# Substitutions in a minibinder against a Nitrosopumilus output domain-containing protein

The target was the Nitrosopumilus output domain-containing protein from an uncultured archaeon.

Target sequence: MLPDINKVKKALVSLALEESLLEIGGSKLLHDVFRILYEKFQSYLPDCYDHPEYLRGVFSELDSGTADVFLESINEKLEEFAYQKPIGEFLLKISKIKCKVI

Starting binder sequence: DILFFFKLFYFLLPFFYILAKKLGGDNDELAKDLLFFAKRAIKNAIRLIKRYERAKKEGDKEEEEFFRRLIENKFSFAFDAFSEYFEKKEKKKQ

Backbone model:
């Protein structure tokens, strides 16, 4: 069953985050997000799967337009996996985090 | 060349999927996830390798090291995921 292999789902989410950032703002945006995660949470992209709340720090540091595009891109790249409960829950959590200012 | 080895590893991901399916048998959903992961990882790896090569050609040592580490982490992470899957299959056979 899918719940028994978290590393694959973690890799899928990490890939979606990375691809979204590169498409939106190239290596500059990717570096910025890596810096935010490292400085605030001592973490990197895959950890956002287990800790969606880290993306609150990322969303709050991005301008509103970039944060909106980032969330939309994540949803698009993971849409095929949204039927899987852990992925669907991740997408719901980050949407609530983005919507919930502060 | 380090980039050649990274390219070789990312192109071997479908092979790891074939092995998982051959050994897994009745776990089609997990095999489908591994296949989709492998396809996405290959596309992402090509994109990362291109950025790595550009940084190397331009002499941008910081950018080169950044993408080198990112590529290495994906390889290590992918290897761990396949290893964990095969370990679970072995235990279920016991």
């Amino acid at each position: 069953m899918l719940p028994d292999i978290n590393k694959v789902k973690k890799a899928l989410v990490s890939l979606a985050l990375e691809e979204s950032l590169l498409e939106i703002g190239g290596s500059k945006l990717l570096h910025d997000v890596f810096r935010i995660l490292y400085e605030k949470f001592q973490s990197y992209l895959p950890d956002c799967y287990d800790h969606p709340e880290y993306l609150r720090g990322v969303f709050s540091e991005l301008d509103s337009g970039t944060a909106d595009v980032f969330l939309e891109s994540i949803n698009e790249k993971l849409e095929e996996f949204a039927y899987q409960k852990p992925i669907g829950e991740f997408l719901l959590k980050i949407s609530k985090i983005k919507c919930k200012v502060i | 060349d380090i980039l050649f080895f990274f390219k070789l590893f990312y192109f071997l991901l479908p092979f790891f999927y074939i092995l998982a399916k051959k050994l897994g048998g009745d776990n089609d959903e997990l095999a489908k996830d591994l296949l989709f992961f492998a396809k996405r990882a290959i596309k992402n790896a090509i994109r990362l390798i291109k950025r790595y090569e550009r940084a190397k050609k331009e002499g941008d040592k910081e950018e080169e090291e950044f993408f080198r580490r990112l590529i290495e982490n994906k390889f290590s992470f992918a290897f761990d995921a396949f290893s964990e899957y095969f370990e679970k299959k072995e235990k279920k056979k016991q």

All structures and outcomes described here were computed, and none was measured.

## Design 1: glutamate 29 to phenylalanine

Changing binder glutamate 29 to phenylalanine, in helix 2, left predicted binding about the same. Neither version could be placed reliably on the target, so there were no contacts to compare. The starting sequence remained the incumbent, the best design so far.

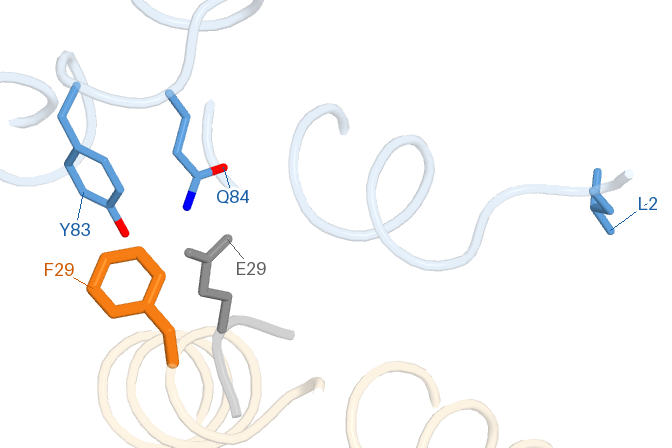
Glutamate 29 to phenylalanine, with the old side chain gray, the new one orange, and target Leu2, Tyr83 and Gln84 blue. Throughout, dashed lines are the polar contacts of just the one model drawn; only those that persist from model to model count as bonds in the text.

## Design 2: aspartate 33 to phenylalanine

Aspartate 33 to phenylalanine, also in helix 2, made no appreciable difference to predicted binding. The ring settled against target Ile5, Val8, Lys9, Leu12, Phe81 and Gln84, whereas the incumbent had no reliable placement. These largely hydrophobic contacts brought no clear advantage, and the substitution was dropped.

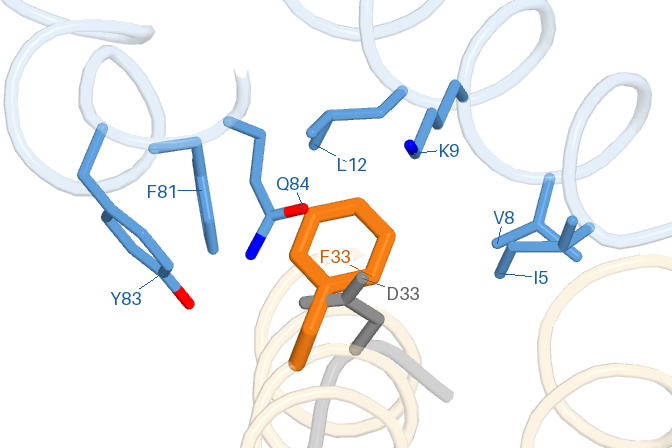
Aspartate 33 to phenylalanine among target Ile5, Val8, Lys9, Leu12, Phe81 and Gln84.

## Design 3: phenylalanine 66 to asparagine

In helix 3, phenylalanine 66 to asparagine was predicted to impair binding. A small polar amide replaced an aromatic ring, but with both placements uncertain, contacts could not explain the loss. The binder kept Phe66.

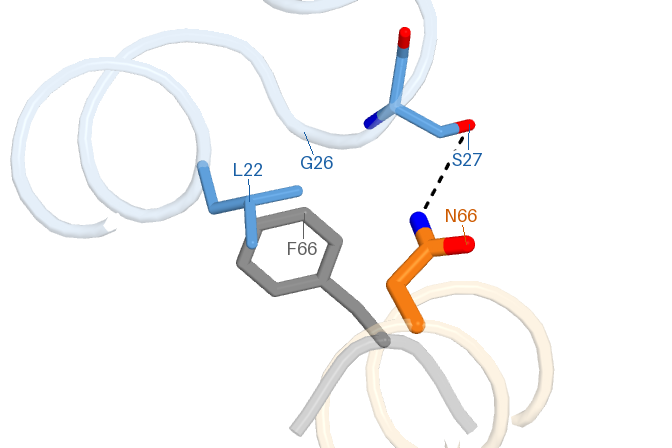
Phenylalanine 66 to asparagine near target Leu22, Gly26 and Ser27, with the old binder laid onto the new pose.

## Design 4: arginine 47 to tyrosine

Predicted binding was essentially unchanged by arginine 47 to tyrosine in helix 2. Trading a positive charge for an aromatic ring left the binder's position unresolved, and the incumbent stood.

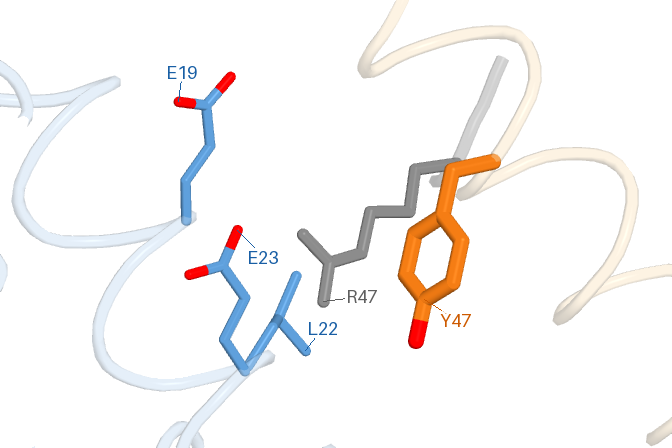
Arginine 47 to tyrosine with target Glu19, Leu22 and Glu23.

## Design 5: alanine 41 to valine and alanine 81 to leucine

Together, alanine 41 to valine in helix 2 and alanine 81 to leucine in helix 3 were predicted to improve binding. The binder now had a defined position, with its Val41 grazing target Leu15 and its Leu81 resting against target Lys7 and Val8. Added hydrophobic bulk may have helped seat the helices, although neither substitution was tested alone. Both were carried forward.

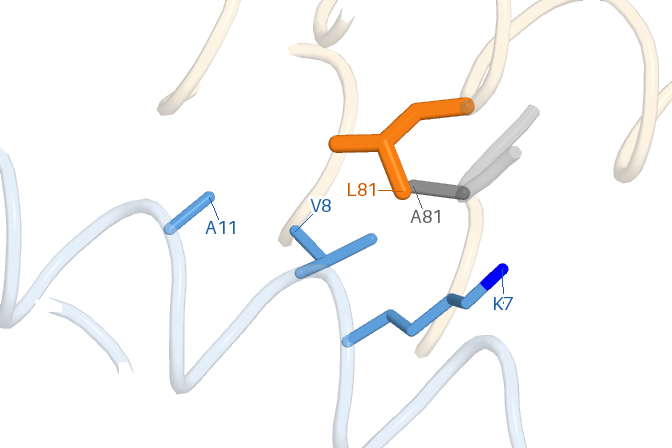
Alanine 81 to leucine beside target Lys7, Val8 and Ala11.

## Design 6: leucine 70 to asparagine

Leucine 70 to asparagine, in helix 3, was predicted to impair binding severely. The leucine had lain against target Glu18 and Phe34, and without it the binder lost its reliable placement. A polar amide was probably a poor partner for the target's aromatic ring. The leucine stayed.

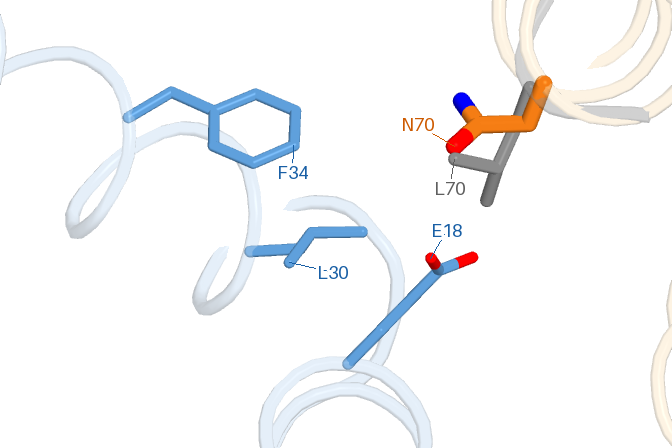
Leucine 70 to asparagine with target Glu18, Leu30 and Phe34.

## Design 7: arginine 51 to threonine

Arginine 51 to threonine, in helix 2, impaired predicted binding and was discarded. The long arginine had just reached target Leu22 and Gly26, while threonine made no lasting contact. Elsewhere, binder Leu34, Val41 and Lys88 gained packing against target Val8, Leu15 and Met1, respectively. Reach may have mattered, but the contacts gave no clear explanation.

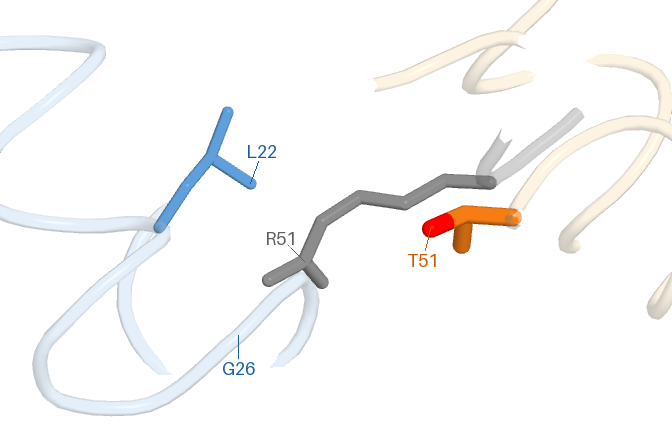
Arginine 51 to threonine near target Leu22 and Gly26.

## Design 8: leucine 30 to lysine

Binding was predicted to be impaired by changing binder leucine 30 to lysine in helix 2. The leucine had covered target Ile5 and Val8, whereas lysine met target Pro3. Binder Phe37 picked up target Val8, and binder Leu81 lost target Lys7. A charged side chain probably suited this hydrophobic patch less well, and the incumbent was retained.

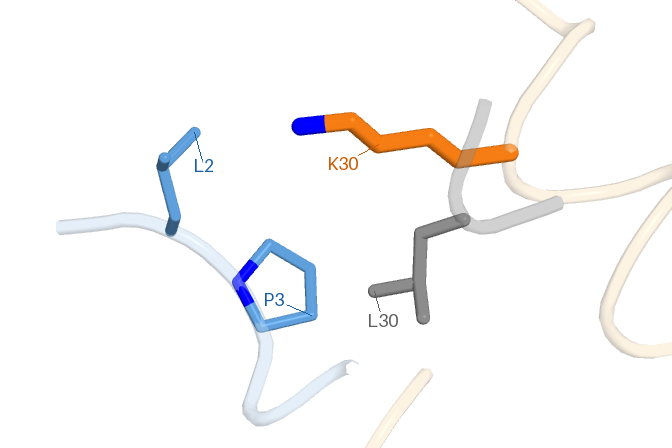
Leucine 30 to lysine near target Leu2 and Pro3, with the old binder laid onto the new pose.

## Design 9: phenylalanine 37 to tyrosine

Phenylalanine 37 to tyrosine, in helix 2, was predicted to improve binding. Tyrosine preserved the ring's contacts with target Ala11 and Leu12 and also reached Leu15. Binder Leu34 gained packing against target Val8, as did binder Lys88 against target Leu2. The slightly longer side chain may have fitted the target helix more fully. This design became the incumbent.

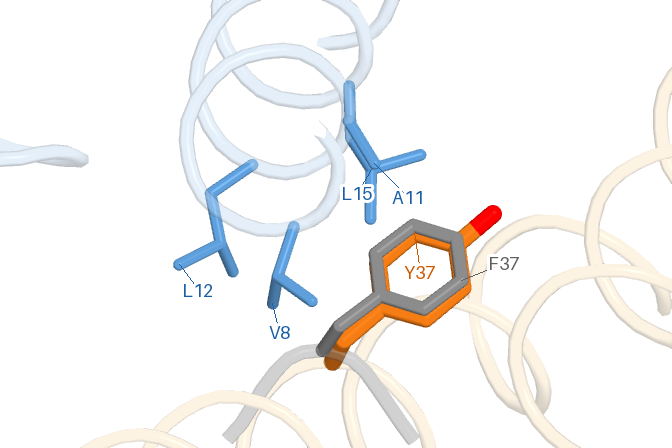
Phenylalanine 37 to tyrosine beside target Val8, Ala11, Leu12 and Leu15.

## Design 10: lysine 88 to tyrosine

Late in helix 3, lysine 88 to tyrosine improved predicted binding and was adopted. Lysine had lain along target Met1, Leu2 and Pro3, while tyrosine touched only Leu2, so local contacts did not explain the gain. Elsewhere, binder Leu34 lost its packing against target Val8, but binder Glu29 formed a hydrogen bond to target Tyr83, which may have contributed.

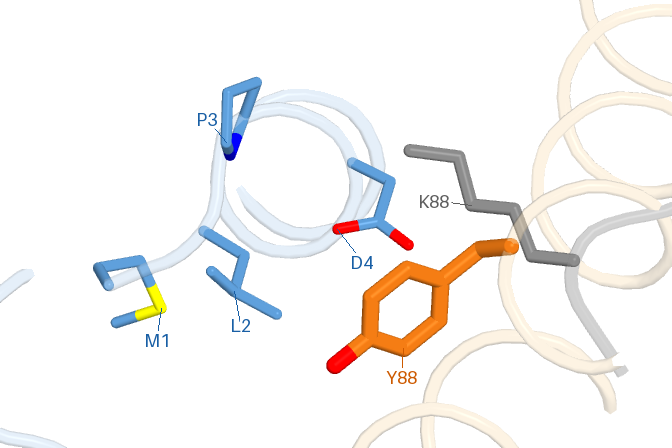
Lysine 88 to tyrosine with target Met1, Leu2, Pro3 and Asp4.

## Design 11: glutamate 29 to proline

Glutamate 29 to proline was predicted to impair binding. The glutamate's hydrogen bonds to target Tyr83 and Gln84 disappeared, and proline found no stable partner. Proline cannot replace those bonds and may also have disturbed helix 2. New packing of binder Leu34 and Phe67 against target Val8 and Leu22, respectively, did not compensate, so glutamate stayed.

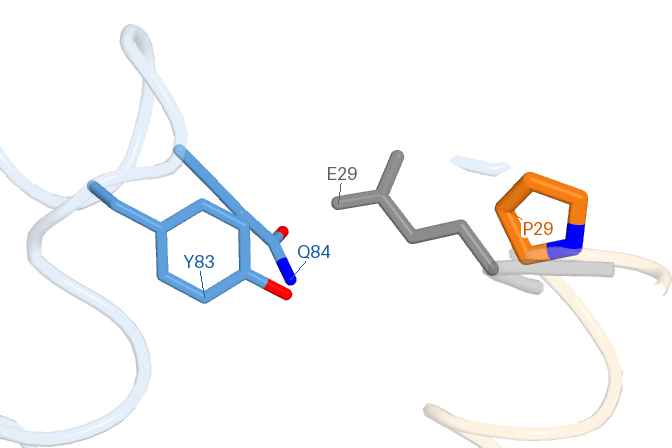
Glutamate 29 to proline near target Tyr83 and Gln84.

## Design 12: aspartate 33 to arginine

Predicted binding was greatly impaired by aspartate 33 to arginine. In the incumbent, the aspartate formed a salt bridge with target Lys9, hydrogen-bonded to target Gln84 and touched target Phe81. With arginine, no dependable arrangement of the complex emerged. A bulky positive group beside the target's lysine was the likely cause, and the substitution was rejected.

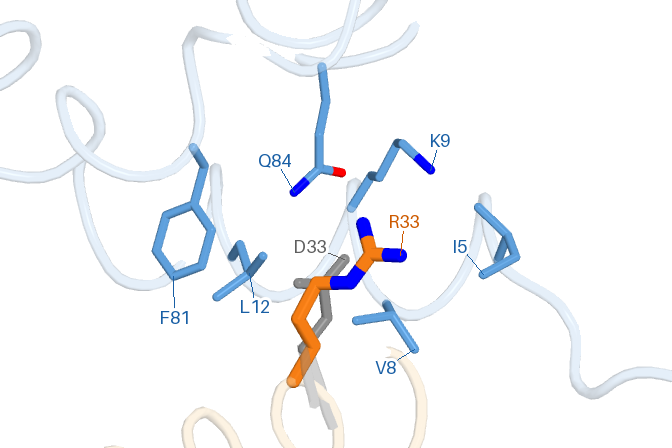
Aspartate 33 to arginine with target residues including Lys9, Phe81 and Gln84.

## Design 13: phenylalanine 66 to tryptophan and phenylalanine 67 to isoleucine

Pairing phenylalanine 66 to tryptophan with phenylalanine 67 to isoleucine, both in helix 3, was predicted to impair binding. Tryptophan kept the contacts with target Leu30, His31 and Phe34 and added Ser27. Binder Phe67 had rested on that serine, which isoleucine only brushed.

Binder Glu63 lost its hydrogen bond to target His31. At target Leu22, binder Leu48 gained packing, while binder Arg51 exchanged packing for a hydrogen bond to the backbone. Neither substitution could be blamed individually, and neither was kept.

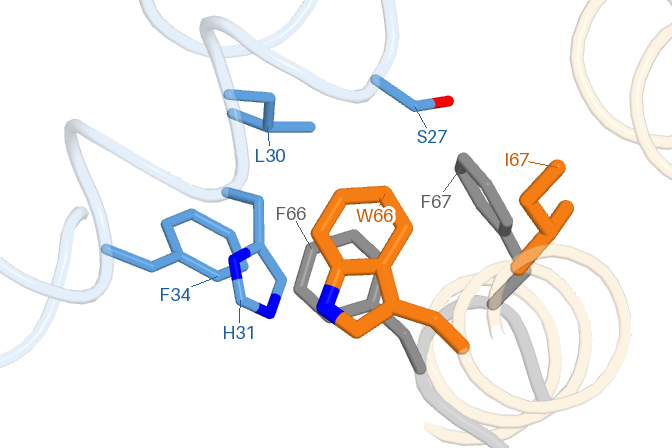
Phenylalanine 66 to tryptophan and phenylalanine 67 to isoleucine beside target Ser27, Leu30, His31 and Phe34.

## Design 14: leucine 34 to arginine

Changing binder leucine 34 to arginine, in helix 2, sharply impaired predicted binding. Leucine had only skimmed target Val8, whereas arginine packed against it and formed a salt bridge with target Asp4. However, binder Glu29 lost its hydrogen bonds to target Tyr83 and Gln84, and binder Leu30 came away from target Val8. The new charge pair apparently did not repay the disruption nearby. The incumbent held.

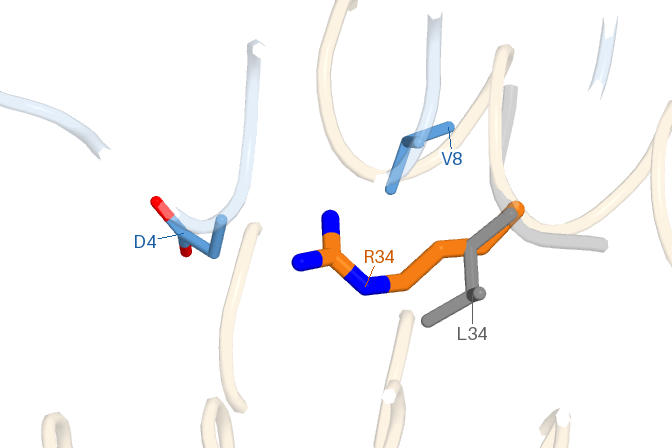
Leucine 34 to arginine with target Asp4 and Val8.

## Design 15: phenylalanine 66 to threonine

Phenylalanine 66 to threonine was predicted to impair binding greatly and was set aside. The ring had spanned target Leu30, His31 and Phe34, but threonine reached only His31. Binder Glu29, Leu30 and Arg51 also lost contacts with target Tyr83, Val8 and Leu22, respectively, although binder Leu34 gained packing against Val8. These distant changes suggested that the ring helped position the whole binder.

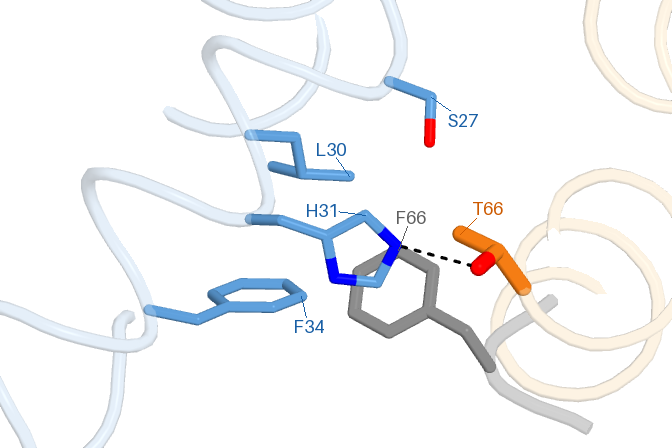
Phenylalanine 66 to threonine beside target Ser27, Leu30, His31 and Phe34.

## Design 16: asparagine 44 to histidine

In helix 2, asparagine 44 to histidine was predicted to improve binding. Histidine preserved the contact with target Leu15 and the hydrogen bond to target Glu18, while adding packing against target Glu18, Glu19 and Leu22. Binder Val41 also settled against target Leu15. The imidazole ring plausibly suited this mixed surface by offering more area while remaining polar. This design became the incumbent.

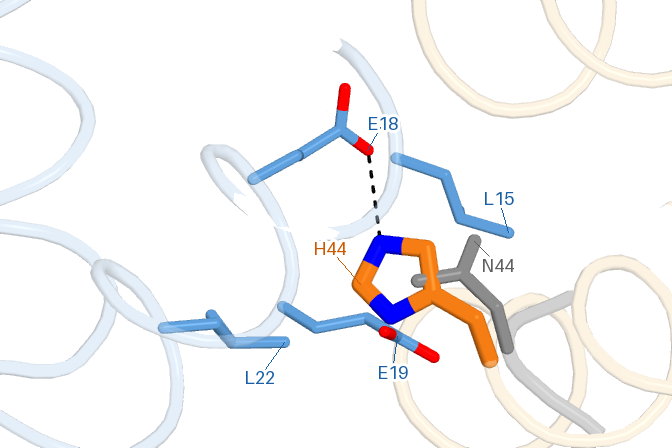
Asparagine 44 to histidine among target Leu15, Glu18, Glu19 and Leu22.

## Design 17: glutamate 29 to methionine

Glutamate 29 to methionine impaired predicted binding and was not retained. Methionine touched target Tyr83 and Gln84 but lacked glutamate's hydrogen bonds to them. Binder Arg40 and Phe67 gained packing against target Lys77 and Leu22, respectively, while binder Glu84 lost packing against target Lys7. As with proline, the result suggested that the hydrogen bonds mattered once the binder had a defined position, which it lacked when phenylalanine was tried.

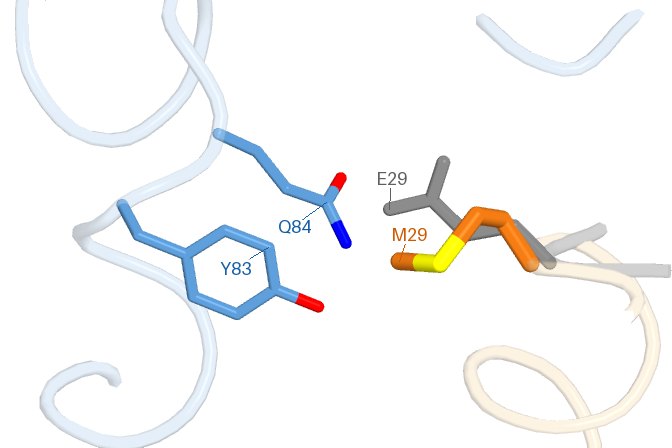
Glutamate 29 to methionine near target Tyr83 and Gln84.

## Design 18: phenylalanine 77 to threonine

Changing binder phenylalanine 77 to threonine, in helix 3, was predicted to improve binding. The ring had contacted target Lys7 and Ala11, whereas threonine only grazed Ala11. Meanwhile, binder Arg40, Lys74 and Leu81 gained packing against target Lys77, Glu18 and Val8, respectively. Removing bulk may have let the surrounding surfaces fit more closely. The substitution was kept.

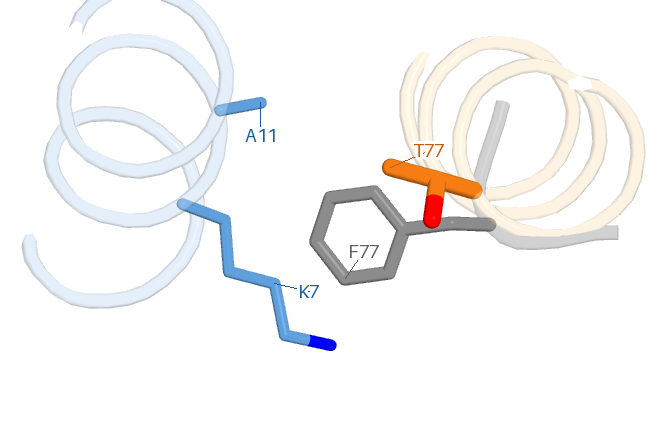
Phenylalanine 77 to threonine with target Lys7 and Ala11.

## The final design

Design 18 was the best overall, with predicted binding greatly improved over the start. It carried the new residues Tyr37, Val41, His44, Thr77, Leu81 and Tyr88.

Final binder sequence: DILFFFKLFYFLLPFFYILAKKLGGDNDELAKDLLFYAKRVIKHAIRLIKRYERAKKEGDKEEEEFFRRLIENKFSTAFDLFSEYFEYKEKKKQ

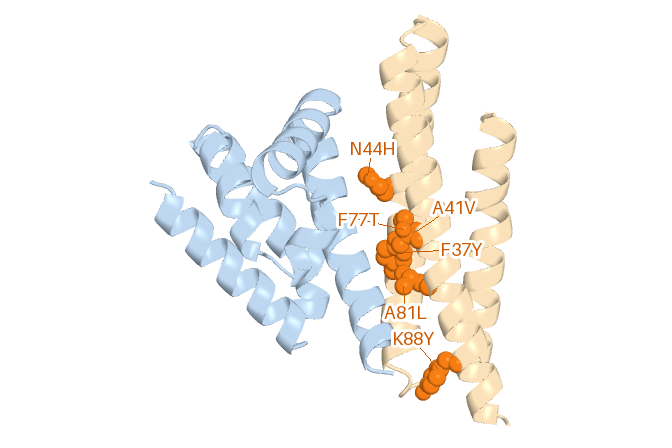
The final complex, with the target pale blue, the binder pale orange, and side chains that differ from the start as orange spheres.

## What this target wanted from a binder

Along binder helix 2, the predictions favored hydrophobic and aromatic side chains: Leu30 against target Ile5 and Val8, and Tyr37 across target Ala11, Leu12 and Leu15. Binder Phe36 and Val41 extended this surface, though neither was tested alone. Around it, the predictions favored matched polar groups, with binder Glu29 hydrogen-bonding to target Tyr83, binder Asp33 pairing with target Lys9, and binder His44 engaging target Glu18. The binder's long Arg51 reached target Leu22.

On helix 3, the predictions favored Phe66 and Leu70 against the patch around target Phe34, a small residue at 77, and tyrosine at 88 near the target's N terminus. Binder Leu81 covered target Lys7 and Val8. Binder Arg40, Lys74 and Glu84 formed modelled salt bridges with target Glu19, Glu18 and Lys7, respectively, but were never varied.

The predictions disfavored positive charges at binder positions 30, 33 and 34, small polar residues at 51, 66 and 70, and loss of hydrogen bonding at 29. They gave no net reward for a new salt bridge that came at the expense of established contacts nearby.